# Fitting a minibinder to a cupin domain-containing protein

A phenylalanine sits in a loop at the binding site of our target, a cupin domain-containing protein from Actinomycetes. It shares the site with several arginines and a largely nonpolar helix.

Target sequence: MLKRDWDSMEDLGAAIRAVRVRKGMSLRSVAAAAEISPSLLSQVETGRTRPSVGTLYALVNILEVSIDELLGLPQRASSSSGSDGGTYSPVTAIPVQRAADNPTIVMENGVTWERLAVEGSGMMDALLTSYDPGSSSSVEGKQMRHSGVEYGYVIEGEVTLRLGFDTYVLRAGDSMCFDSRRPHLYENRTDKTARGIWYVLGRSQEGHSAYSAPKPMNSAVDVLGALGPVPGRNETFTTVPLP

Starting binder: SIKKISPKGMAYLVLYVALNEPDKFLEFMKKRGLKAAREKVRKLFKNQGLSQYFDELEKKFPQLLI

Backbone model:
Amino acid sequence: MLKRDWDSMEDLGAAIRAVRVRKGMSLRSVAAAAEISPSLLSQVETGRTRPSVGTLYALVNILEVSIDELLGLPQRASSSSGSDGGTYSPVTAIPVQRAADNPTIVMENGVTWERLAVEGSGMMDALLTSYDPGSSSSVEGKQMRHSGVEYGYVIEGEVTLRLGFDTYVLRAGDSMCFDSRRPHLYENRTDKTARGIWYVLGRSQEGHSAYSAPKPMNSAVDVLGALGPVPGRNETFTTVPLP
Amino acid sequence: SIKKISPKGMAYLVLYVALNEPDKFLEFMKKRGLKAAREKVRKLFKNQGLSQYFDELEKKFPQLLI
Repeated sequence: MLKRDWDSMEDLGAAIRAVRVRKGMSLRSVAAAAEISPSLLSQVETGRTRPSVGTLYALVNILEVSIDELLGLPQRASSSSGSDGGTYSPVTAIPVQRAADNPTIVMENGVTWERLAVEGSGMMDALLTSYDPGSSSSVEGKQMRHSGVEYGYVIEGEVTLRLGFDTYVLRAGDSMCFDSRRPHLYENRTDKTARGIWYVLGRSQEGHSAYSAPKPMNSAVDVLGALGPVPGRNETFTTVPLP
Repeated sequence: SIKKISPKGMAYLVLYVALNEPDKFLEFMKKRGLKAAREKVRKLFKNQGLSQYFDELEKKFPQLLI
């Protein structure tokens, strides 16, 4: 059952902490891997501050959870038998989610996510994203990256996409699609609200599996230290030892 | 327990570090031997059809031009 009033900073923070503790990860190691200070992670976990979009994506990647899990939403395909302690059945199969029931995350720097109806398999996130005037998906202009392929459609206003070294202005009716591992960030550089729909389709073969080792990844620089021979165009890197 | 990152994923990771942590990126390149590291990164981007990003990296990091 979806929570009608889910959007408390304390509820999101407590969910993040619960996952971290359950997985036996220290606050310091998660903060380092997410490239944020331990103080900021503590403030997010205790509900004293909102995360940015980039911080939230970093945390869900490090913790290997979905947005739906953090929101406490039902999972479609549990890995274990429910009667024997793992598989669970959905409580309802209603295919429509009413707008008033959208779980909502209010983030740092004027960004709001409203979670849209998806099947709950964890393969896709679907978000109505609102950007207040002057808002950004990042706190300090730092571009983010995460697993998946994302598709966006702007309903209202203008959104500026910085994608690596490229900059695109998207207005109502414009759409986009790119590999979310490309460094990117979104800004509303105007004095009007911008809104759009984002879908992020996860890819199990990258992101999560590459960074799921028990030793925390302190930064993207640590992964670069394992850069091996450059393979051919259609080849995949093999095993890369982590520092 | 085999961990894999695709060549395209690695290219985007290089780009990410260069964009967000430029001093650490330069330190990494210098520690591996600037000329050899530059060639390795150039090939990585070229092989993924991303040569335009390597060109931009060279503009941002003129220390790579040796």

Every contact and binding outcome here is inferred from predicted structures, with nothing measured.

Each step makes one or more swaps in the working design, the best binder so far. The binder has 66 residues; higher numbers belong to the target, as does Glu35.

## Step 1

Q: What is the binding outcome of K3R with M10F?

A: No meaningful shift is predicted. Position 3, in the binder's opening loop, only grazes the target either way. In helix 1, Met10 rests on target Leu227, while Phe10 also reaches Leu224 and Phe237. Binder Pro7 loses Phe237, which may cancel the gain. Neither swap is kept.

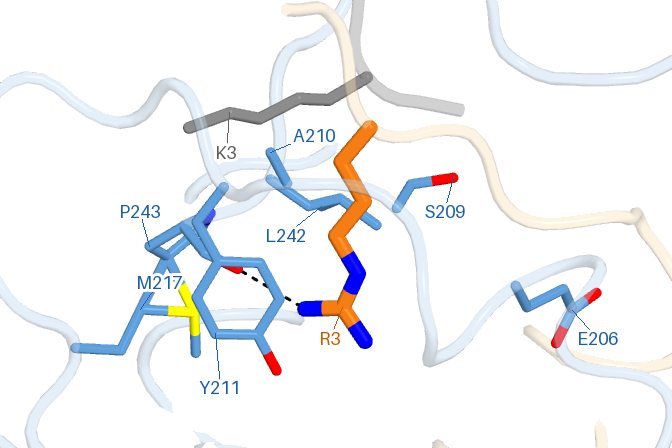
K3R near target Ser209, Leu242 and Pro243, with the old side chain gray, the new one orange and target residues blue. Throughout, dashed lines are the polar contacts of just the one model drawn; the text counts only contacts that most of the models share.

## Step 2

Q: Are Y12F, Y53N and E56W together enhancing, neutral or detrimental?

A: Strongly detrimental to predicted affinity. Binder Tyr12 lies against target Asp179, Arg181 and Arg182. In helix 4, Tyr53 and Glu56 touch the target's loop phenylalanine, Phe165, and Tyr53 hydrogen-bonds to Arg182. The variant cannot be placed reliably, so blaming the lost tyrosine hydroxyls is only a guess. The swaps are dropped.

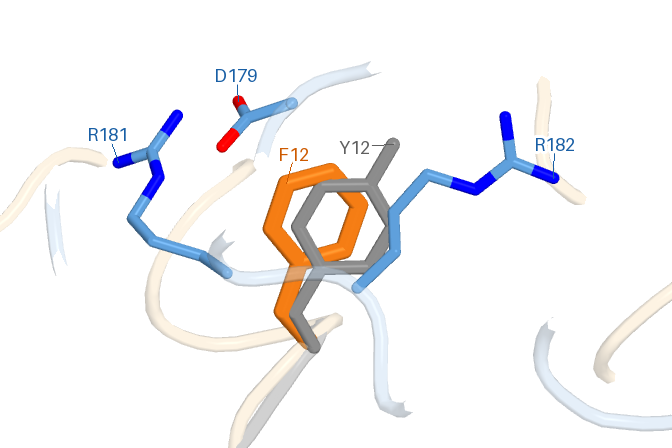
Y12F, laid onto the earlier design's pose, beside target Asp179, Arg181 and Arg182.

## Step 3

Q: What verdict would you give G9L with L13W?

A: Unfavourable; predicted binding goes down. In helix 1, Gly9 skims target Arg181 and Glu206, while Leu13 meets Arg145, Ala220 and Val223. Two bulkier side chains may crowd this face, though the variant's position is too uncertain to tell. Neither stays.

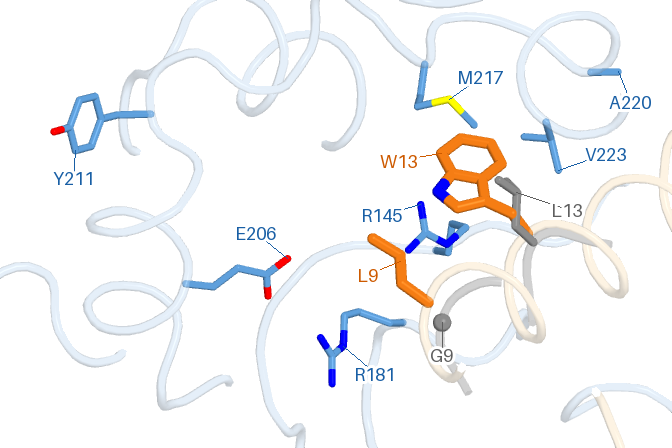
G9L and L13W among target Arg145, Arg181, Ala220 and Val223.

## Step 4

Q: After N20Y, does the binder attach better than before?

A: No, it is predicted to attach far less well. Asn20, at the end of helix 1, touches target Lys142 and hydrogen-bonds to the backbone of Gln143. Tyr20 yields no dependable placement; its long ring probably cannot reproduce the small amide's bond. Asn20 stays.

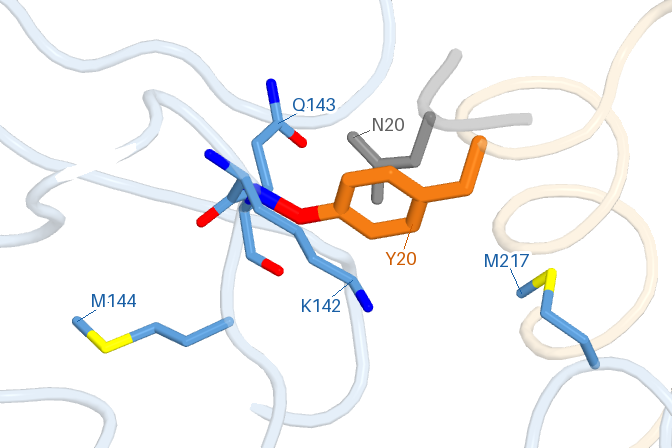
N20Y beside target Lys142, Gln143 and Met144.

## Step 5

Q: Should I expect L19I to leave binding intact, or change it?

A: Expect a change for the better. Ile19 in helix 1 keeps leucine's contacts with target Gly164, Phe165 and Pro183, and adds Gln143. Branching nearer the backbone seems to suit these loops, even though binder Ser6 loses its bonds to Glu206 and Leu15 leaves Phe165. L19I enters the working design.

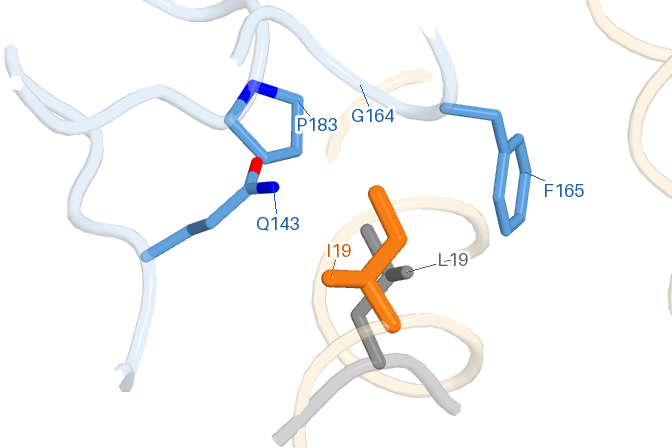
L19I among target Gln143, Gly164, Phe165 and Pro183.

## Step 6

Q: Briefly: F28A and binding?

A: It improves predicted binding. Phe28 in helix 2 leans on target Leu224. With alanine, the binder shifts and position 28 meets Ala220 and Val221. Binder Phe25 and Met29 now cover Leu224, and Arg32 hydrogen-bonds to its backbone. Removing the ring apparently lets more of helix 2 settle against the target helix. The swap is kept.

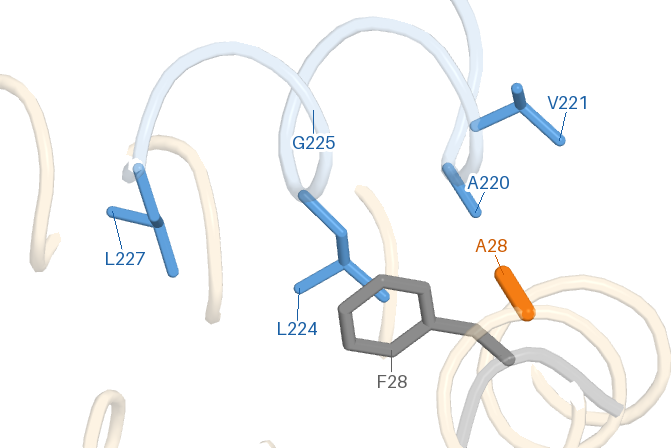
F28A facing target Ala220, Val221 and Leu224.

## Step 7

Q: What is the binding outcome of G9D with E21Q?

A: A predicted improvement. Where Gly9 hardly reaches target Arg145 and Arg181, Asp9 forms salt bridges with both. In the loop after helix 1, Gln21 retains glutamate's hydrogen bond to the Ala220 backbone and adds one to that of Asn218. Charge pairing is a plausible cause, but neither swap is tested alone. Both carry forward.

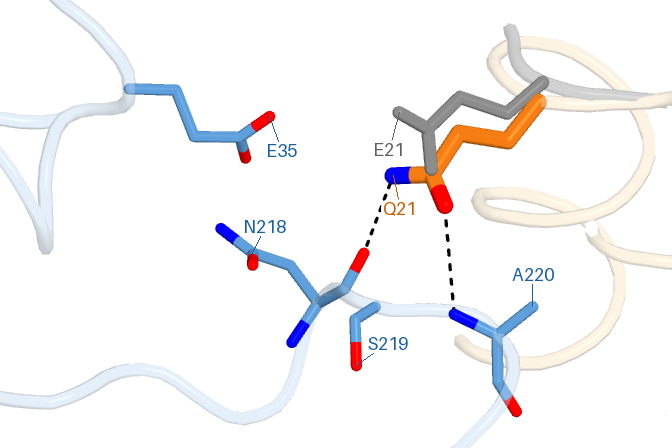
E21Q near target Asn218, Ser219 and Ala220.

## Step 8

Q: How would you classify Y12Q, K40L and L44K together: enhancing, neutral or detrimental?

A: Severely detrimental, by prediction. Gln12 loses tyrosine's contact with target Asp179. In helix 3, Leu40 gives up lysine's packing against Leu227 and its bond to the Pro229 backbone. Binder Tyr53 also stops resting on Arg182. Lys44 gains Phe237 and Lys8 pairs with Asp179, apparently too little compensation. All three swaps are dropped.

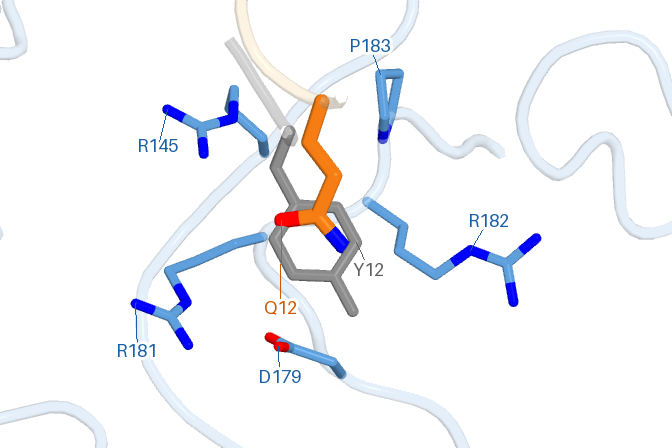
Y12Q beside target Asp179, Arg181 and Arg182.

## Step 9

Q: What is your verdict on L13E with R32I?

A: Neutral; modelled binding is flat. Glu13 turns leucine's contact with target Arg145 into a salt bridge, but Asp9 loses its own bridge there as the binder shifts. Ile32 keeps Leu224 while giving up arginine's contact with Val230 and bond to the Gly228 backbone. Gains and losses may balance, and the working design stands.

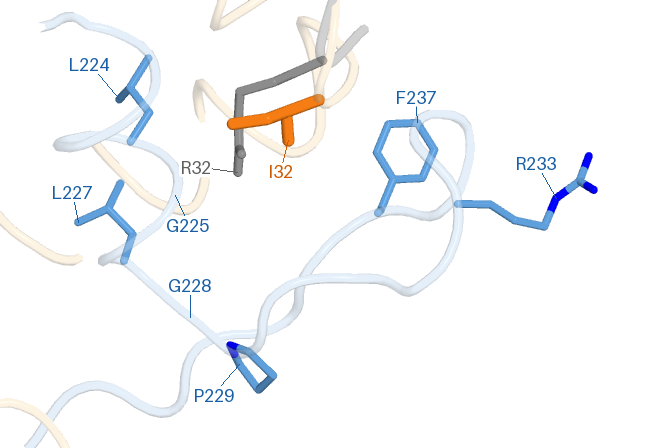
R32I near target Leu224, Leu227 and Gly228.

## Step 10

Q: With R32I alone, does the binder attach better?

A: No, far less well in the prediction. Position 32 again loses target Val230 and Gly228. The binder shifts, parting Tyr12 from Asp179 and Lys40 from Pro229. Comparison with step 9 suggests that Glu13 offsets a substantial cost of Ile32. The swap is not kept.

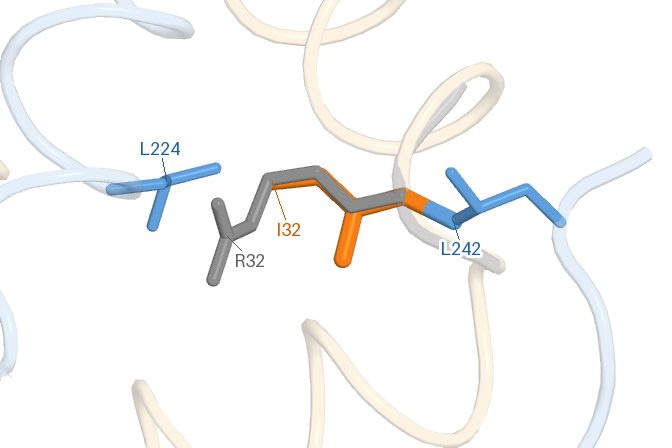
R32I with target Leu224 and Leu242, the old binder laid onto the new pose.

## Step 11

Q: Should I expect L57I to change binding or leave it intact?

A: Expect it to stay intact. Leu57 in helix 4 presses against target Phe165, whereas Ile57 only brushes it, so this contact seems to matter little. Leu57 remains.

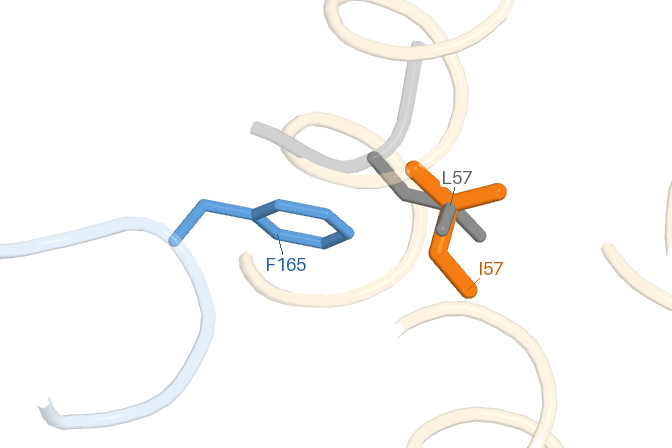
L57I beside target Phe165.

## Step 12

Q: Briefly: S1T, Y12E and L15Y, and binding?

A: No appreciable effect is predicted. Thr1 makes no lasting contact. The binder shifts, and Glu12 trades target Asp179 and Arg181 for Gly164, Phe165, Pro183 and a salt bridge with Arg182. Position 15 moves from Pro183 to Phe165. These gains may be offset as binder Asp9 loses its bridge to Arg145 and Tyr16 its bond to target Glu35. None is kept.

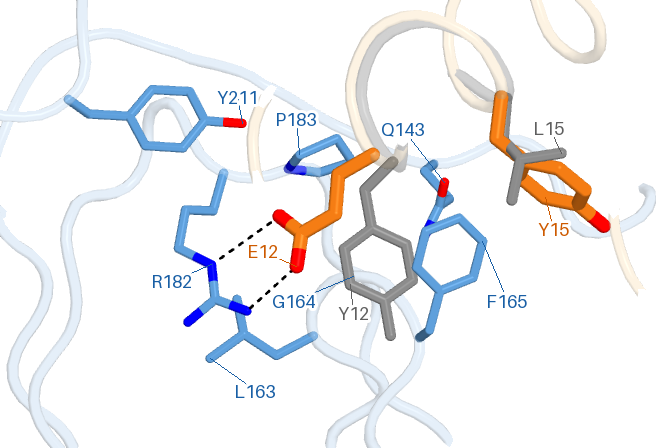
Y12E and L15Y near target Phe165, Arg182 and Pro183, the old binder laid onto the new pose.

## Step 13

Q: What is the binding outcome of L13E, R32I and E56Q?

A: A computed improvement. Glu13 again pairs with target Arg145, and Ile32 rests on Leu224. Only E56Q distinguishes this variant from step 9. Glu56 sits near the similarly negative target Asp166; neutral Gln56 hydrogen-bonds to it and touches Phe165, probably replacing repulsion with attraction. The binder shifts, and its Lys3 backbone bonds to Thr239. All three swaps join the working design.

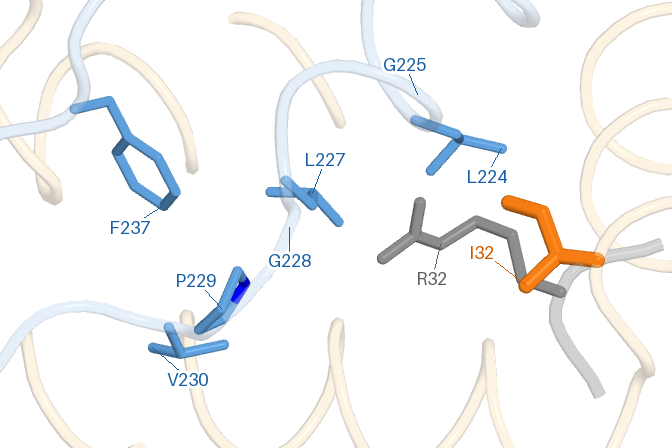
R32I near target Leu224, Gly228 and Val230.

## Step 14

Q: Is K31E enhancing, neutral or detrimental?

A: Neutral for predicted affinity. Neither side chain at this helix 2 position holds a target contact, which may explain why reversing its charge does so little. Binder Leu44 picks up Val230, but Lys31 stays.

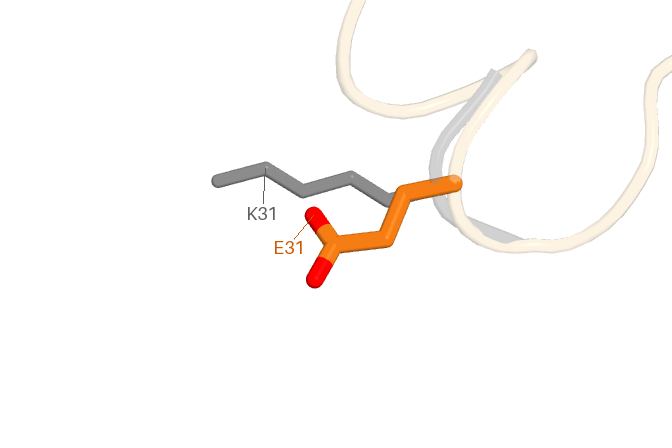
K31E, with no target residue close enough to draw.

## Step 15

Q: What verdict would you give K4E, E13S and Q56F?

A: Very unfavourable; predicted binding falls sharply. Loop position 4 makes only glancing contacts either way. Ser13 reduces the salt bridge with target Arg145 to a hydrogen bond and loses Tyr211. Phe56 keeps Phe165 but cannot hydrogen-bond to Asp166. Either polar loss could contribute, and all three swaps are dropped.

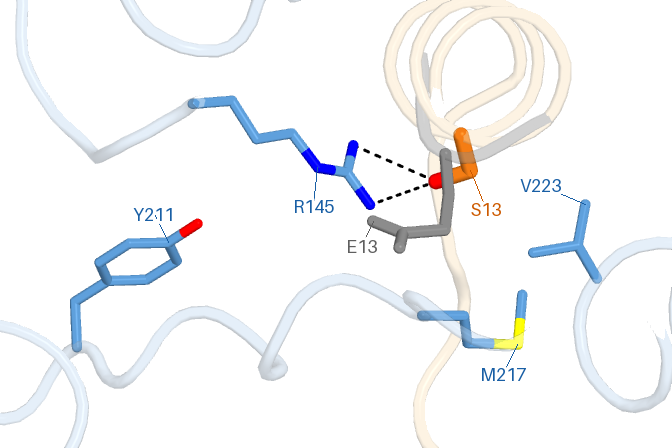
E13S among target Arg145, Tyr211 and Val223.

## Step 16

Q: After Y12R and E13V, does the binder attach better?

A: No, it is modelled to attach much less well. Arg12 pairs with target Asp179 but brings positive charge near Arg181. Val13 keeps Val223 while losing Arg145 and Tyr211. Binder Asp9 regains Arg145, but Lys3 loses its bonds to Thr239. A more positive helix likely suits this arginine-rich surface poorly. Neither swap is kept.

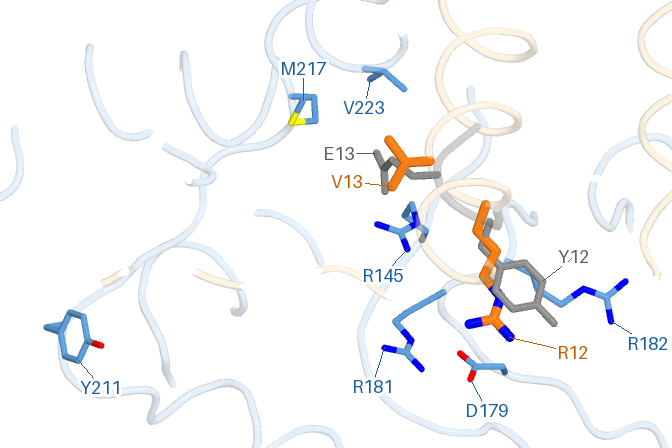
Y12R and E13V among target Arg145, Asp179, Arg181 and Val223.

## What this target wants from a binder

The best design comes from step 13 and carries G9D, L13E, L19I, E21Q, F28A, R32I and E56Q. It is predicted to bind far better than the start, with a confidently modelled interface.

Final binder: SIKKISPKDMAYEVLYVAINQPDKFLEAMKKIGLKAAREKVRKLFKNQGLSQYFDQLEKKFPQLLI

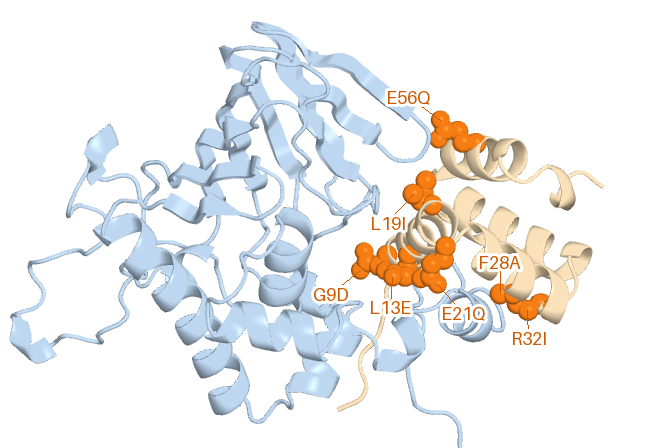
The final complex, with the target pale blue, the binder pale orange and side chains that differ from the start as orange spheres.

Helix 1 carries much of the interface. The predictions favor acidic side chains at binder positions 9 and 13, facing target Arg181 and Arg145, although both arrive alongside other swaps. They also favor isoleucine at 19, against Phe165 and Pro183, and asparagine at 20 for the Gln143 backbone. Binder Tyr12 is a reasonable residue to retain: three variants replacing it fare far worse and the one with glutamate holds level, but none changes it alone.

Against the target's nonpolar helix, the predictions favor a small residue at 28, with Phe25, Met29 and Ile32 gathered around Leu224. At 56 they favor a neutral amide that can bond to Asp166.

They argue against a bulky ring at 20 or 28, enlarging 9 and 13 together with nonpolar groups, making helix 1 more positive opposite the arginines, placing an acid beside Asp166, and using Ile32 without Glu13.